# Binder design notebook: a minibinder against single-stranded DNA-binding protein

The target is single-stranded DNA-binding protein from Pseudomonadota.

Target sequence: MASGFQTFVGSGNLTRDAESRQVGEAEVAKYSIAINGRKDRVLFLDCEQWRPGGVLPYLTKGTSVIVQGELELQTWEKDGQQRSKMVLNVNRLQLNGGRPKRDEAEEFAEFSR

Starting binder: MDPFVRSLLRALRQYDPDLARRFERDIRRAVRRMDPGRARRTIERAVREFRGDPDDRDRLEDQLDYHLDRFEREVRRRRRNQ

Here is the predicted structure of the unmutated complex.
Amino acid sequence: MASGFQTFVGSGNLTRDAESRQVGEAEVAKYSIAINGRKDRVLFLDCEQWRPGGVLPYLTKGTSVIVQGELELQTWEKDGQQRSKMVLNVNRLQLNGGRPKRDEAEEFAEFSR
Amino acid sequence: MDPFVRSLLRALRQYDPDLARRFERDIRRAVRRMDPGRARRTIERAVREFRGDPDDRDRLEDQLDYHLDRFEREVRRRRRNQ
Repeated sequence: MASGFQTFVGSGNLTRDAESRQVGEAEVAKYSIAINGRKDRVLFLDCEQWRPGGVLPYLTKGTSVIVQGELELQTWEKDGQQRSKMVLNVNRLQLNGGRPKRDEAEEFAEFSR
Repeated sequence: MDPFVRSLLRALRQYDPDLARRFERDIRRAVRRMDPGRARRTIERAVREFRGDPDDRDRLEDQLDYHLDRFEREVRRRRRNQ
């Protein structure tokens, strides 16, 4: 039997500032994004991004992002009961607000005057 | 304005159907009158009465805040166009 394959790609906005946490020597960003769907439905998706690096300061409430990663069902026990939640392990993230080309064009236009 | 009522009530129903039922009238009124302050105060009261798991309360607050922010932005947009 061949191994299964899955990947998730989506775009949305952070619902609050990302939190960072140290796990051993690695930094993990934790955040949630709102992905608008049909009929005014919204998918709220928890995300974990290991070693976020220089993007972390930009992961603020309202920031628009495109994410790609793999969904993971995380399971744990709380008060004798098994709990679970679906989390996106983010492989790639692109900031989708305030494009550099537009900002550079506006700066260039002001400078050229 | 019905999409904002539906979104707010859907989030509440997901976590506490009784709470959604108790606050439905006030939520509908605030949204229909385009009153974001009233809507936020109503939602804050609903969250204070939530008695479930604290982690669920945090998720509910985030979701309701997202919908309230969208509502507030839409009201401002309509006021600029009037």

Structures and outcomes here are all computed: each verdict reports how a structure prediction model sees the interface, not a lab measurement.

## Step 1: D69→N

The first mutation is D69→N, in the binder's helix 4. In the starting design, the first incumbent, D69 forms a salt bridge with the target's K61. In comparison to the incumbent, the binder carrying D69→N shows no real change in predicted affinity for the target, so the incumbent stays. N69 has no charge and hardly reaches K61. Binder D65 still pairs with that lysine, which may be why the loss costs so little.

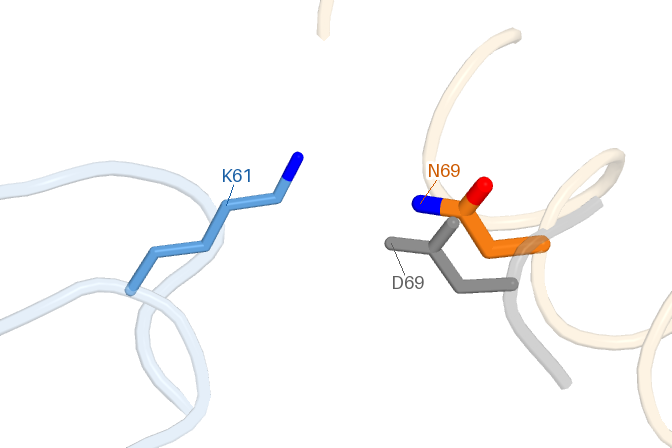
Binder D69→N beside target K61, with the old side chain in gray, the new one in orange and the target in blue. Here and below, any dashes link polar atoms that lie close in one sampled model; the text goes by what most predictions agree on, which may be fewer bonds.

## Step 2: D58→E + D62→K

Two mutations in helix 4 come together. D58 has no steady target contact, while D62 packs against the target's R16 and forms a salt bridge with it. Computationally, the binder carrying D58→E + D62→K binds far less favorably than the incumbent, which is kept. The model settles on no clear placement, so new contacts can't be read. K62 would put a positive charge near positive R16, a likely problem, but the pair doesn't separate its effect from that of E58.

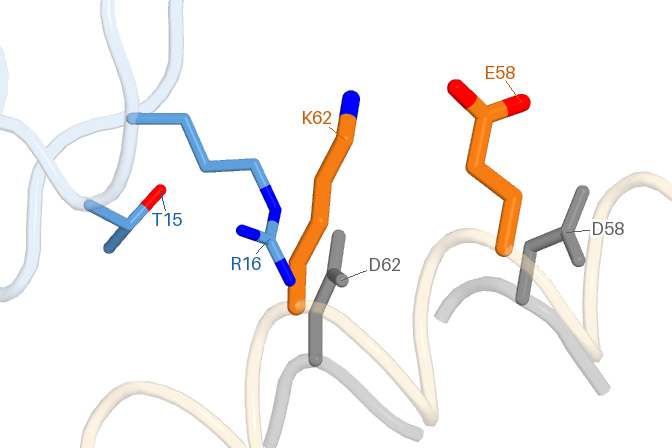
Binder D58→E and D62→K near target T15 and R16.

## Step 3: R59→H

R59, also in helix 4, forms a salt bridge with the target's D46 and has a like charge, target K85, close by. The mutation is R59→H. With it, the overall complex seems just as tightly bound in the prediction, and the incumbent stays. H59 still meets D46, now through a hydrogen bond and packing. Keeping a polar partner for that aspartate probably explains the tie.

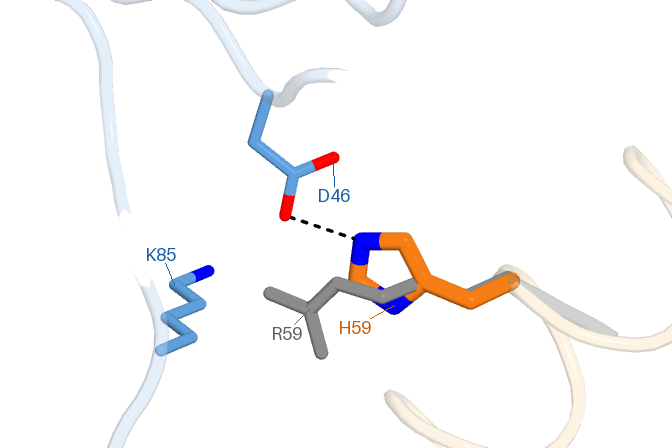
Binder R59→H with target D46 and K85, the old binder laid onto the new pose.

## Step 4: R6→H + Y66→A

R6, in helix 1, forms a salt bridge with the target's D40. Y66, in helix 4, packs against target A34, V42 and F44 and hydrogen-bonds to N36. Following R6→H + Y66→A, the target is predicted to be bound much worse than by the incumbent, which remains. No dependable pose emerges. Alanine has neither the ring nor the hydroxyl of tyrosine, so losing Y66 plausibly hurts, though R6→H may contribute.

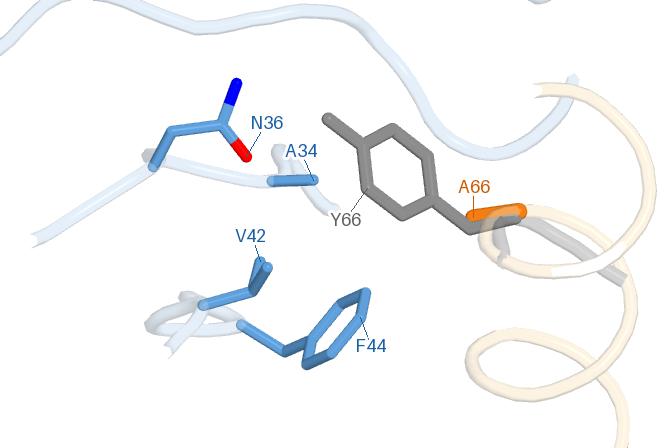
Binder Y66→A with target A34, N36, V42 and F44, the variant laid onto the earlier design's pose.

## Step 5: R6→Y + D53→Y

R6 again starts from its salt bridge with target D40. D53, in a loop, forms salt bridges with the target's K78 and R83. In comparison to the incumbent, the binder carrying R6→Y + D53→Y shows a predicted loss of affinity for the target and is dropped. Y53 packs against K78 and R83 and hydrogen-bonds to target Q81, but Y6 finds no lasting partner. Both mutations remove a charge that was paired with the target, a likely cost that can't be divided between them.

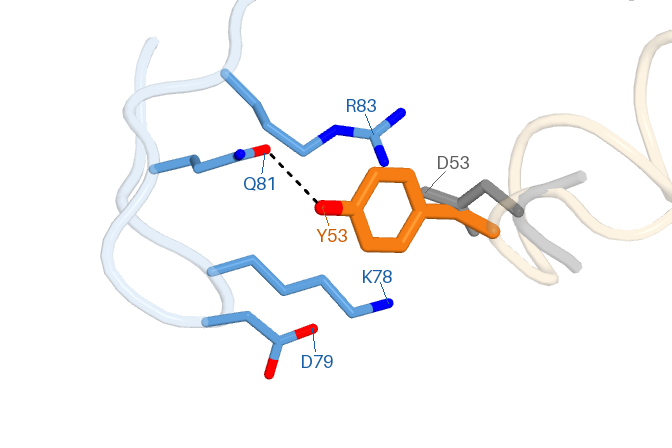
Binder D53→Y with target K78, D79, Q81 and R83.

## Step 6: D56→W + D62→W

Both mutations put tryptophan in helix 4. D56 only grazes the target's R83, and D62 holds R16 by packing and a salt bridge. Computationally, the binder carrying D56→W + D62→W binds far less favorably than the incumbent, which stays in place. The model offers no trustworthy pose to inspect. Two bulky, uncharged rings replace two acids facing basic target residues, which may be the trouble; which ring matters more is unknown.

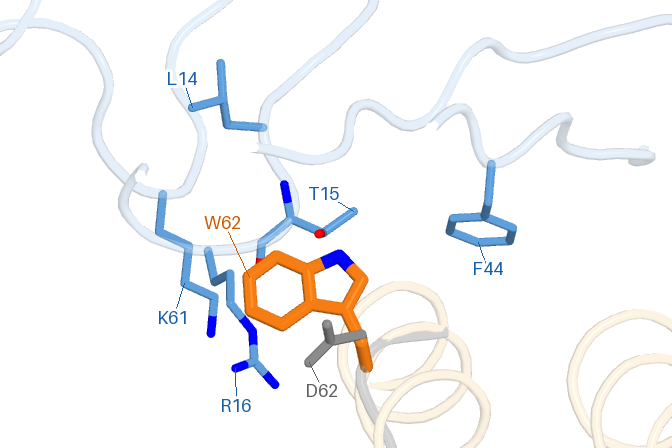
Binder D62→W with target L14, T15, R16, F44 and K61, the variant laid onto the earlier design's pose.

## Step 7: R33→A + D69→L

R33, in helix 2, makes no steady contact with the target. D69 forms the salt bridge with target K61 already seen in step 1. With R33→A + D69→L, the overall complex seems more tightly bound in the prediction, and this binder becomes the incumbent. A33 still touches nothing steadily, and L69 only skims K61. The contacts don't explain the gain, and the two mutations aren't tested apart.

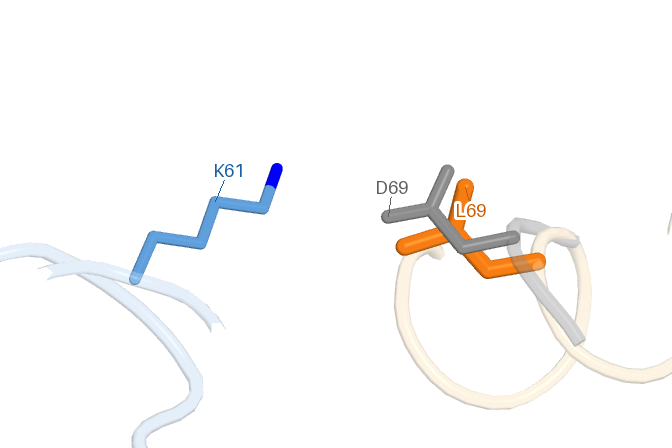
Binder D69→L beside target K61.

## Step 8: S7→Q

S7 lies in helix 1, where its side chain hydrogen-bonds to the backbone of the target's D40. The mutation is S7→Q. Following it, the target is predicted to be bound better than by the incumbent, so S7→Q is carried forward. Q7 keeps that hydrogen bond and also packs against D40. Binder R10 gains a hydrogen bond to the same backbone, while P3 loses its packing there. The longer side chain probably covers D40 more fully.

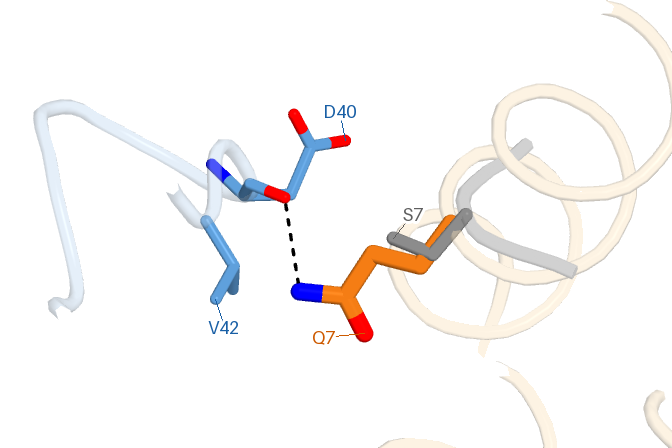
Binder S7→Q with target D40 and V42.

## Step 9: R10→P

R10, in helix 1, has a salt bridge with target D40 and a hydrogen bond to its backbone, although the like charge of target R41 is near. The mutation is R10→P. In comparison to the incumbent, the binder carrying it shows a predicted loss of affinity for the target, and it isn't kept. P10 has no steady contact and the pose shifts, with binder R70 now hydrogen-bonding to target N36. Losing the positive charge that pairs with D40 is a likely cause.

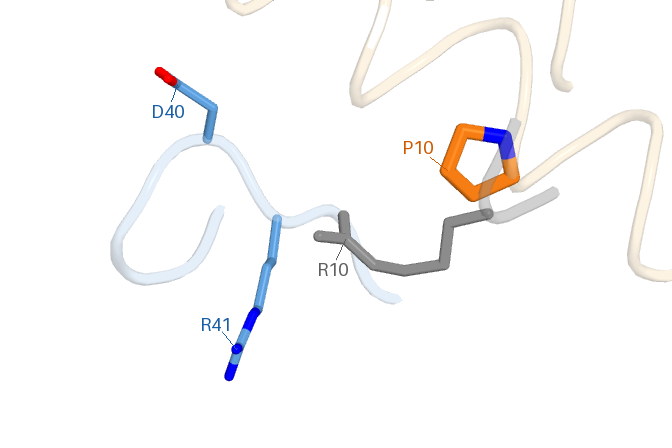
Binder R10→P with target D40 and R41.

## Step 10: R6→Y

This mutation, part of the pair in step 5, is now tried alone. R6 still forms its salt bridge with target D40. Computationally, the binder carrying R6→Y binds far less favorably than the incumbent, which stands. Y6 has no steady contact, R10 loses its links to D40, and Q7 no longer packs there. Binder R70 forms a new salt bridge with D40, which evidently doesn't compensate. Tyrosine lacks the positive charge that suits this aspartate.

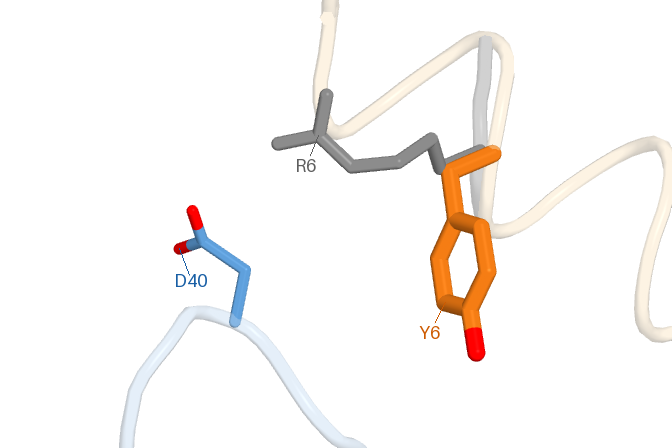
Binder R6→Y beside target D40.

## Step 11: Q7→T

Q7 both packs against target D40 and hydrogen-bonds to its backbone. The mutation is Q7→T. With it, the overall complex seems more loosely bound in the prediction, so glutamine stays. T7 still packs against D40 but loses the hydrogen bond; elsewhere, binder R70 gains one to target N36. Threonine's shorter side chain probably can't keep both of glutamine's contacts.

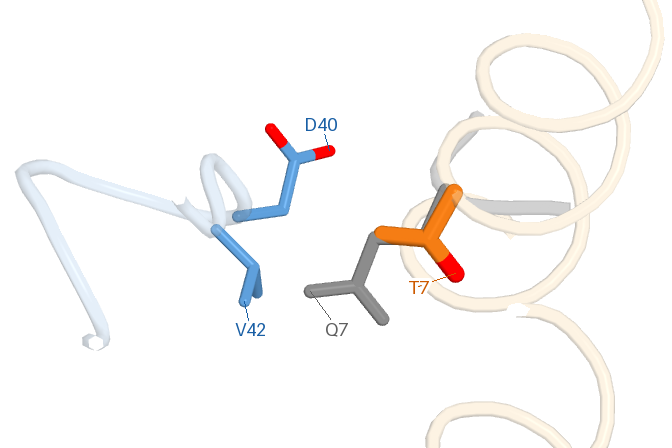
Binder Q7→T with target D40 and V42.

## Step 12: Q7→N

The same position is tested with Q7→N, again starting from glutamine's packing and hydrogen bond at target D40. Following this mutation, the target is predicted to be bound about as well as by the incumbent, which is retained. N7 keeps the hydrogen bond to the D40 backbone but not the packing. The pose shifts: R6 and R10 lose their contacts with D40, while P3 packs against it. Asparagine keeps glutamine's amide group, which may help, but the contacts don't show what offsets the lost salt bridges.

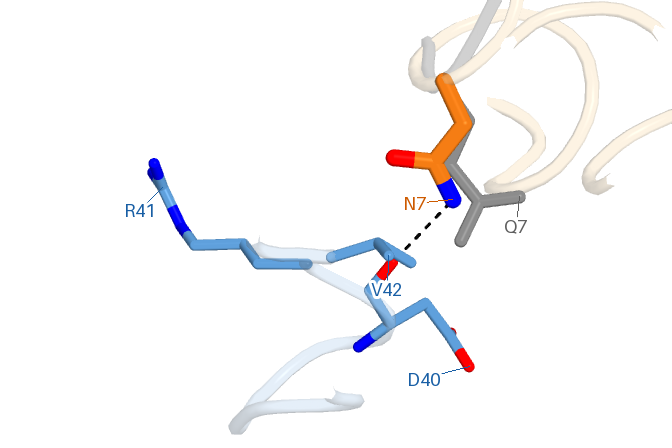
Binder Q7→N with target D40, R41 and V42.

## Step 13: R6→F + D62→Y

R6 forms its salt bridge with target D40, and D62 packs against and pairs with target R16. Both become aromatic here. In comparison to the incumbent, the binder carrying R6→F + D62→Y shows a large predicted loss of affinity for the target and is set aside. Its pose is too uncertain to read. F6 cannot pair with D40's charge, a probable part of the loss; the share due to Y62 is unresolved.

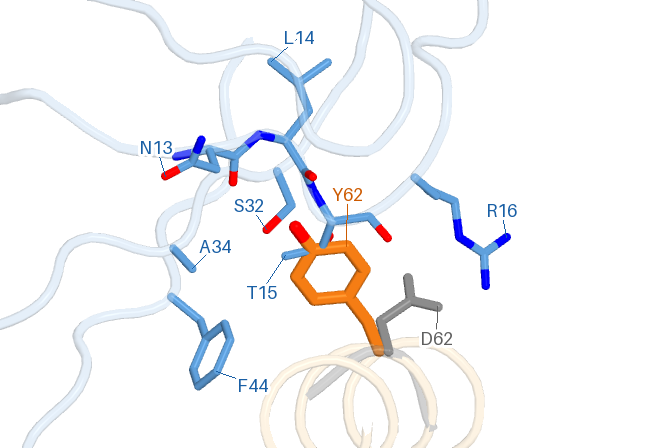
Binder D62→Y with target N13, L14, T15, R16, S32, A34 and F44, the variant laid onto the earlier design's pose.

## Step 14: Q63→L

Q63, in helix 4, packs against the target's F44. The mutation is Q63→L. Computationally, the binder carrying it binds far less favorably than the incumbent, so Q63 stays. The model gives no firm pose, and therefore no contacts to compare. Leucine is similar in size but nonpolar, so the amide's polarity may matter here, though the contacts don't show how.

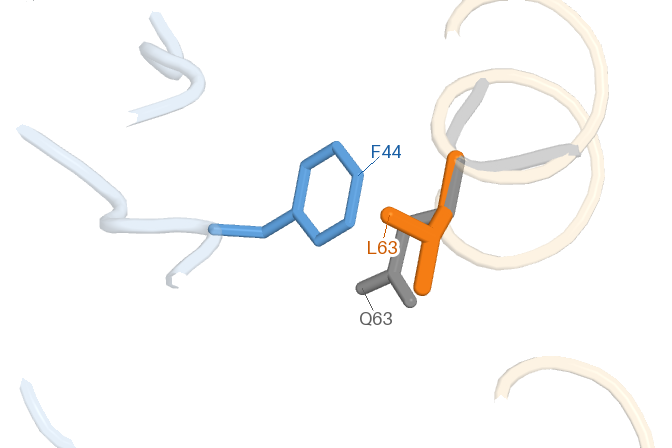
Binder Q63→L beside target F44, the variant laid onto the earlier design's pose.

## Step 15: Y66→R

Y66 packs against target A34, V42 and F44 and hydrogen-bonds to N36. The mutation is Y66→R. With it, the overall complex seems much more loosely bound in the prediction, and the incumbent holds. Again no reliable placement appears. Arginine brings a charge and no aromatic ring to a largely nonpolar patch, a likely mismatch.

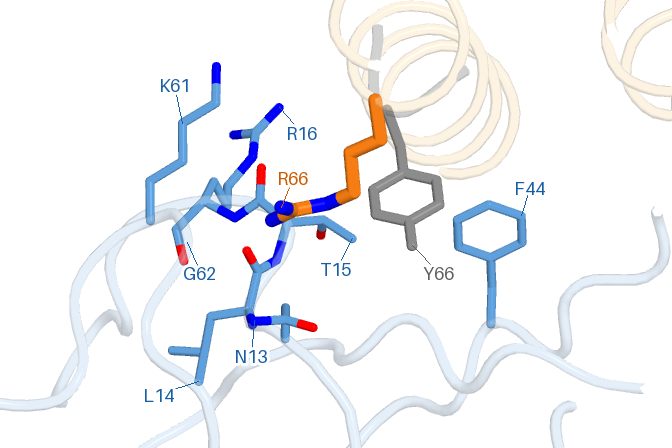
Binder Y66→R with target N13, L14, T15, R16, F44, K61 and G62, the variant laid onto the earlier design's pose.

## Step 16: R10→L + L69→I

R10 holds target D40 through a salt bridge and a backbone hydrogen bond, whereas L69 only brushes K61. Following R10→L + L69→I, the target is predicted to be bound worse than by the incumbent, which continues. L10 has no steady contact. The pose shifts, I69 packs against target F108 and E110, and P3 packs against D40. As with proline in step 9, the charge facing D40 is gone, a likely cost, though I69 may also play a part.

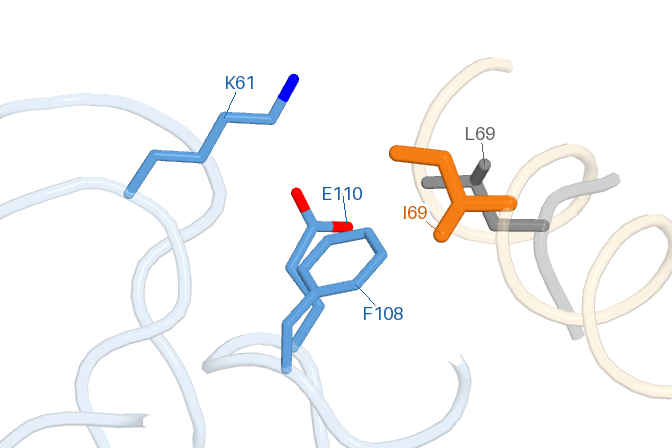
Binder L69→I with target K61, F108 and E110.

## Step 17: Q7→E + D53→K

Q7 packs against target D40 and hydrogen-bonds to its backbone, while D53 forms salt bridges with target K78 and R83. In comparison to the incumbent, the binder carrying Q7→E + D53→K shows a predicted loss of affinity for the target and goes no further. E7 packs against target R41 instead, and K53 scarcely meets K78. R6 and R10 lose their salt bridges with D40. Each mutation places a charge near target residues of the same sign, which probably hurts, but the two effects aren't separated.

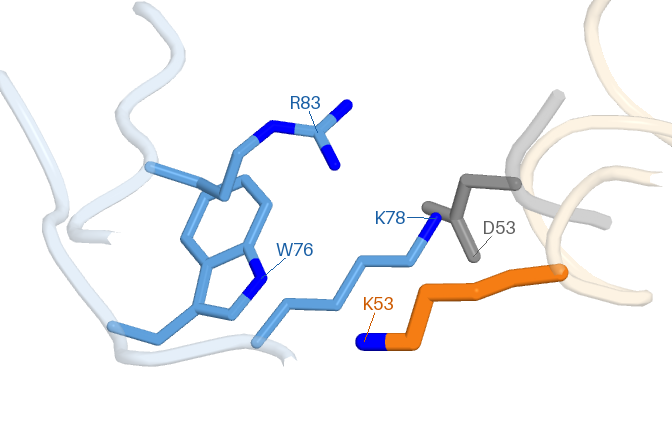
Binder D53→K with target W76, K78 and R83.

## Step 18: D62→M

D62 is changed alone this time, from an acid that packs against target R16 and forms a salt bridge with it. The mutation is D62→M. Computationally, the binder carrying it binds favorably compared with the incumbent and takes its place. M62 packs against target T15, R16 and S32. Nearby, the backbone of binder D58 hydrogen-bonds to R16, D55 forms a salt bridge with K78, and P3 packs against D40. Methionine's long, flexible side chain probably gains more by broad packing than the lost charge pair gave.

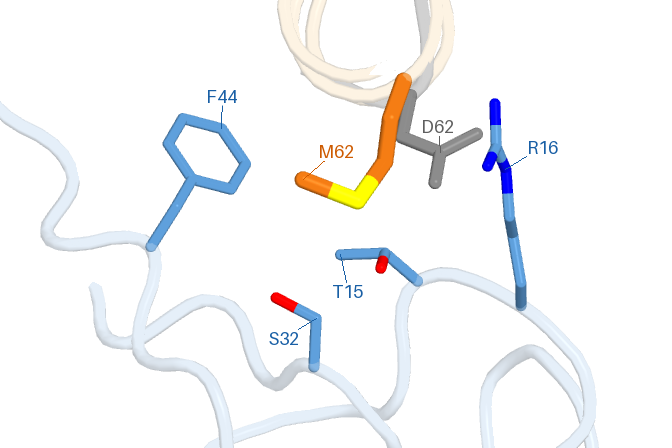
Binder D62→M with target T15, R16, S32 and F44.

## Step 19: R70→I + R77→H

Both mutations are in helix 4. R70 lightly touches target N36, and R77 has no steady contact. With R70→I + R77→H, the overall complex seems just as tightly bound in the prediction, so the incumbent is unchanged. I70 packs against target F111, and H77 still touches nothing steadily. Since neither arginine had a firm contact to lose, a tie is unsurprising.

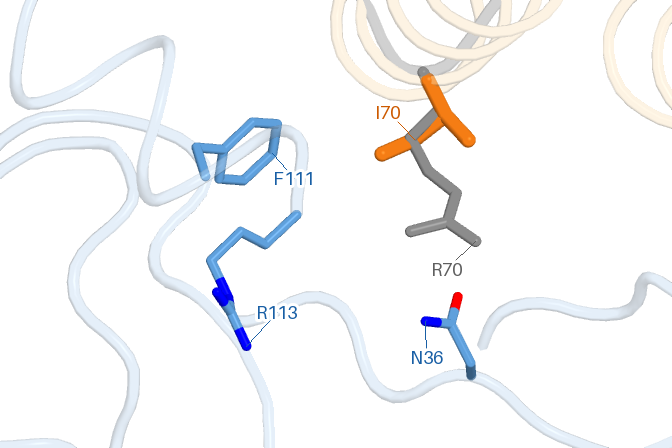
Binder R70→I with target N36, F111 and R113.

## The final design

The overall best is the binder from step 18. It differs from the start by S7→Q, R33→A, D62→M and D69→L, and its predicted improvement over the start is large.

Final binder: MDPFVRQLLRALRQYDPDLARRFERDIRRAVRAMDPGRARRTIERAVREFRGDPDDRDRLEMQLDYHLLRFEREVRRRRRNQ

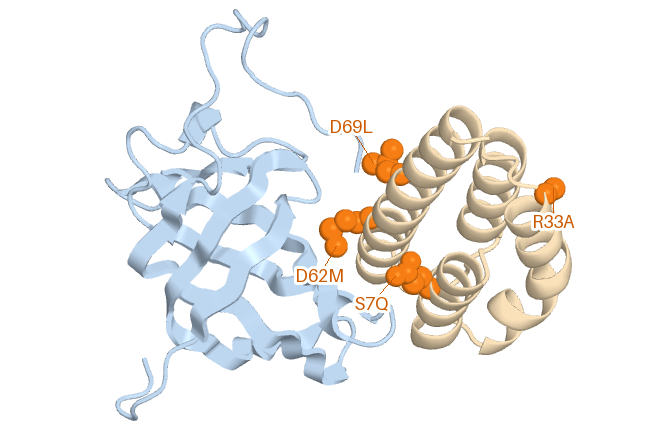
The whole final complex, with the target in pale blue, the binder in pale orange and the side chains that differ from the start as orange spheres.

## What this target wants from a binder

The predictions favor two helices with different jobs. Helix 1 meets the target's D40, where position 6 wants a positive charge: tyrosine alone is far worse. Position 10 also seems to want arginine, since proline is worse alone and leucine is worse in a pair. Position 7 favors an uncharged amide: glutamine beats serine and threonine, asparagine about ties, and glutamate loses only in a pair.

In helix 4, position 66 wants tyrosine's ring and hydroxyl against target A34, V42, F44 and N36; avoid arginine there. Position 63 favors glutamine over leucine, for reasons the contacts leave open. Position 62 favors flexible, nonpolar methionine; lysine, tryptophan and tyrosine all appear in far worse pairs, so their own effects remain uncertain. Position 59 accepts arginine or histidine opposite target D46.

Near the basic K78 and R83, an acid at position 53 looks sensible, though its replacements were tested only in pairs. Position 69 needs no charge: asparagine ties, and leucine belongs to a pair that improves the prediction.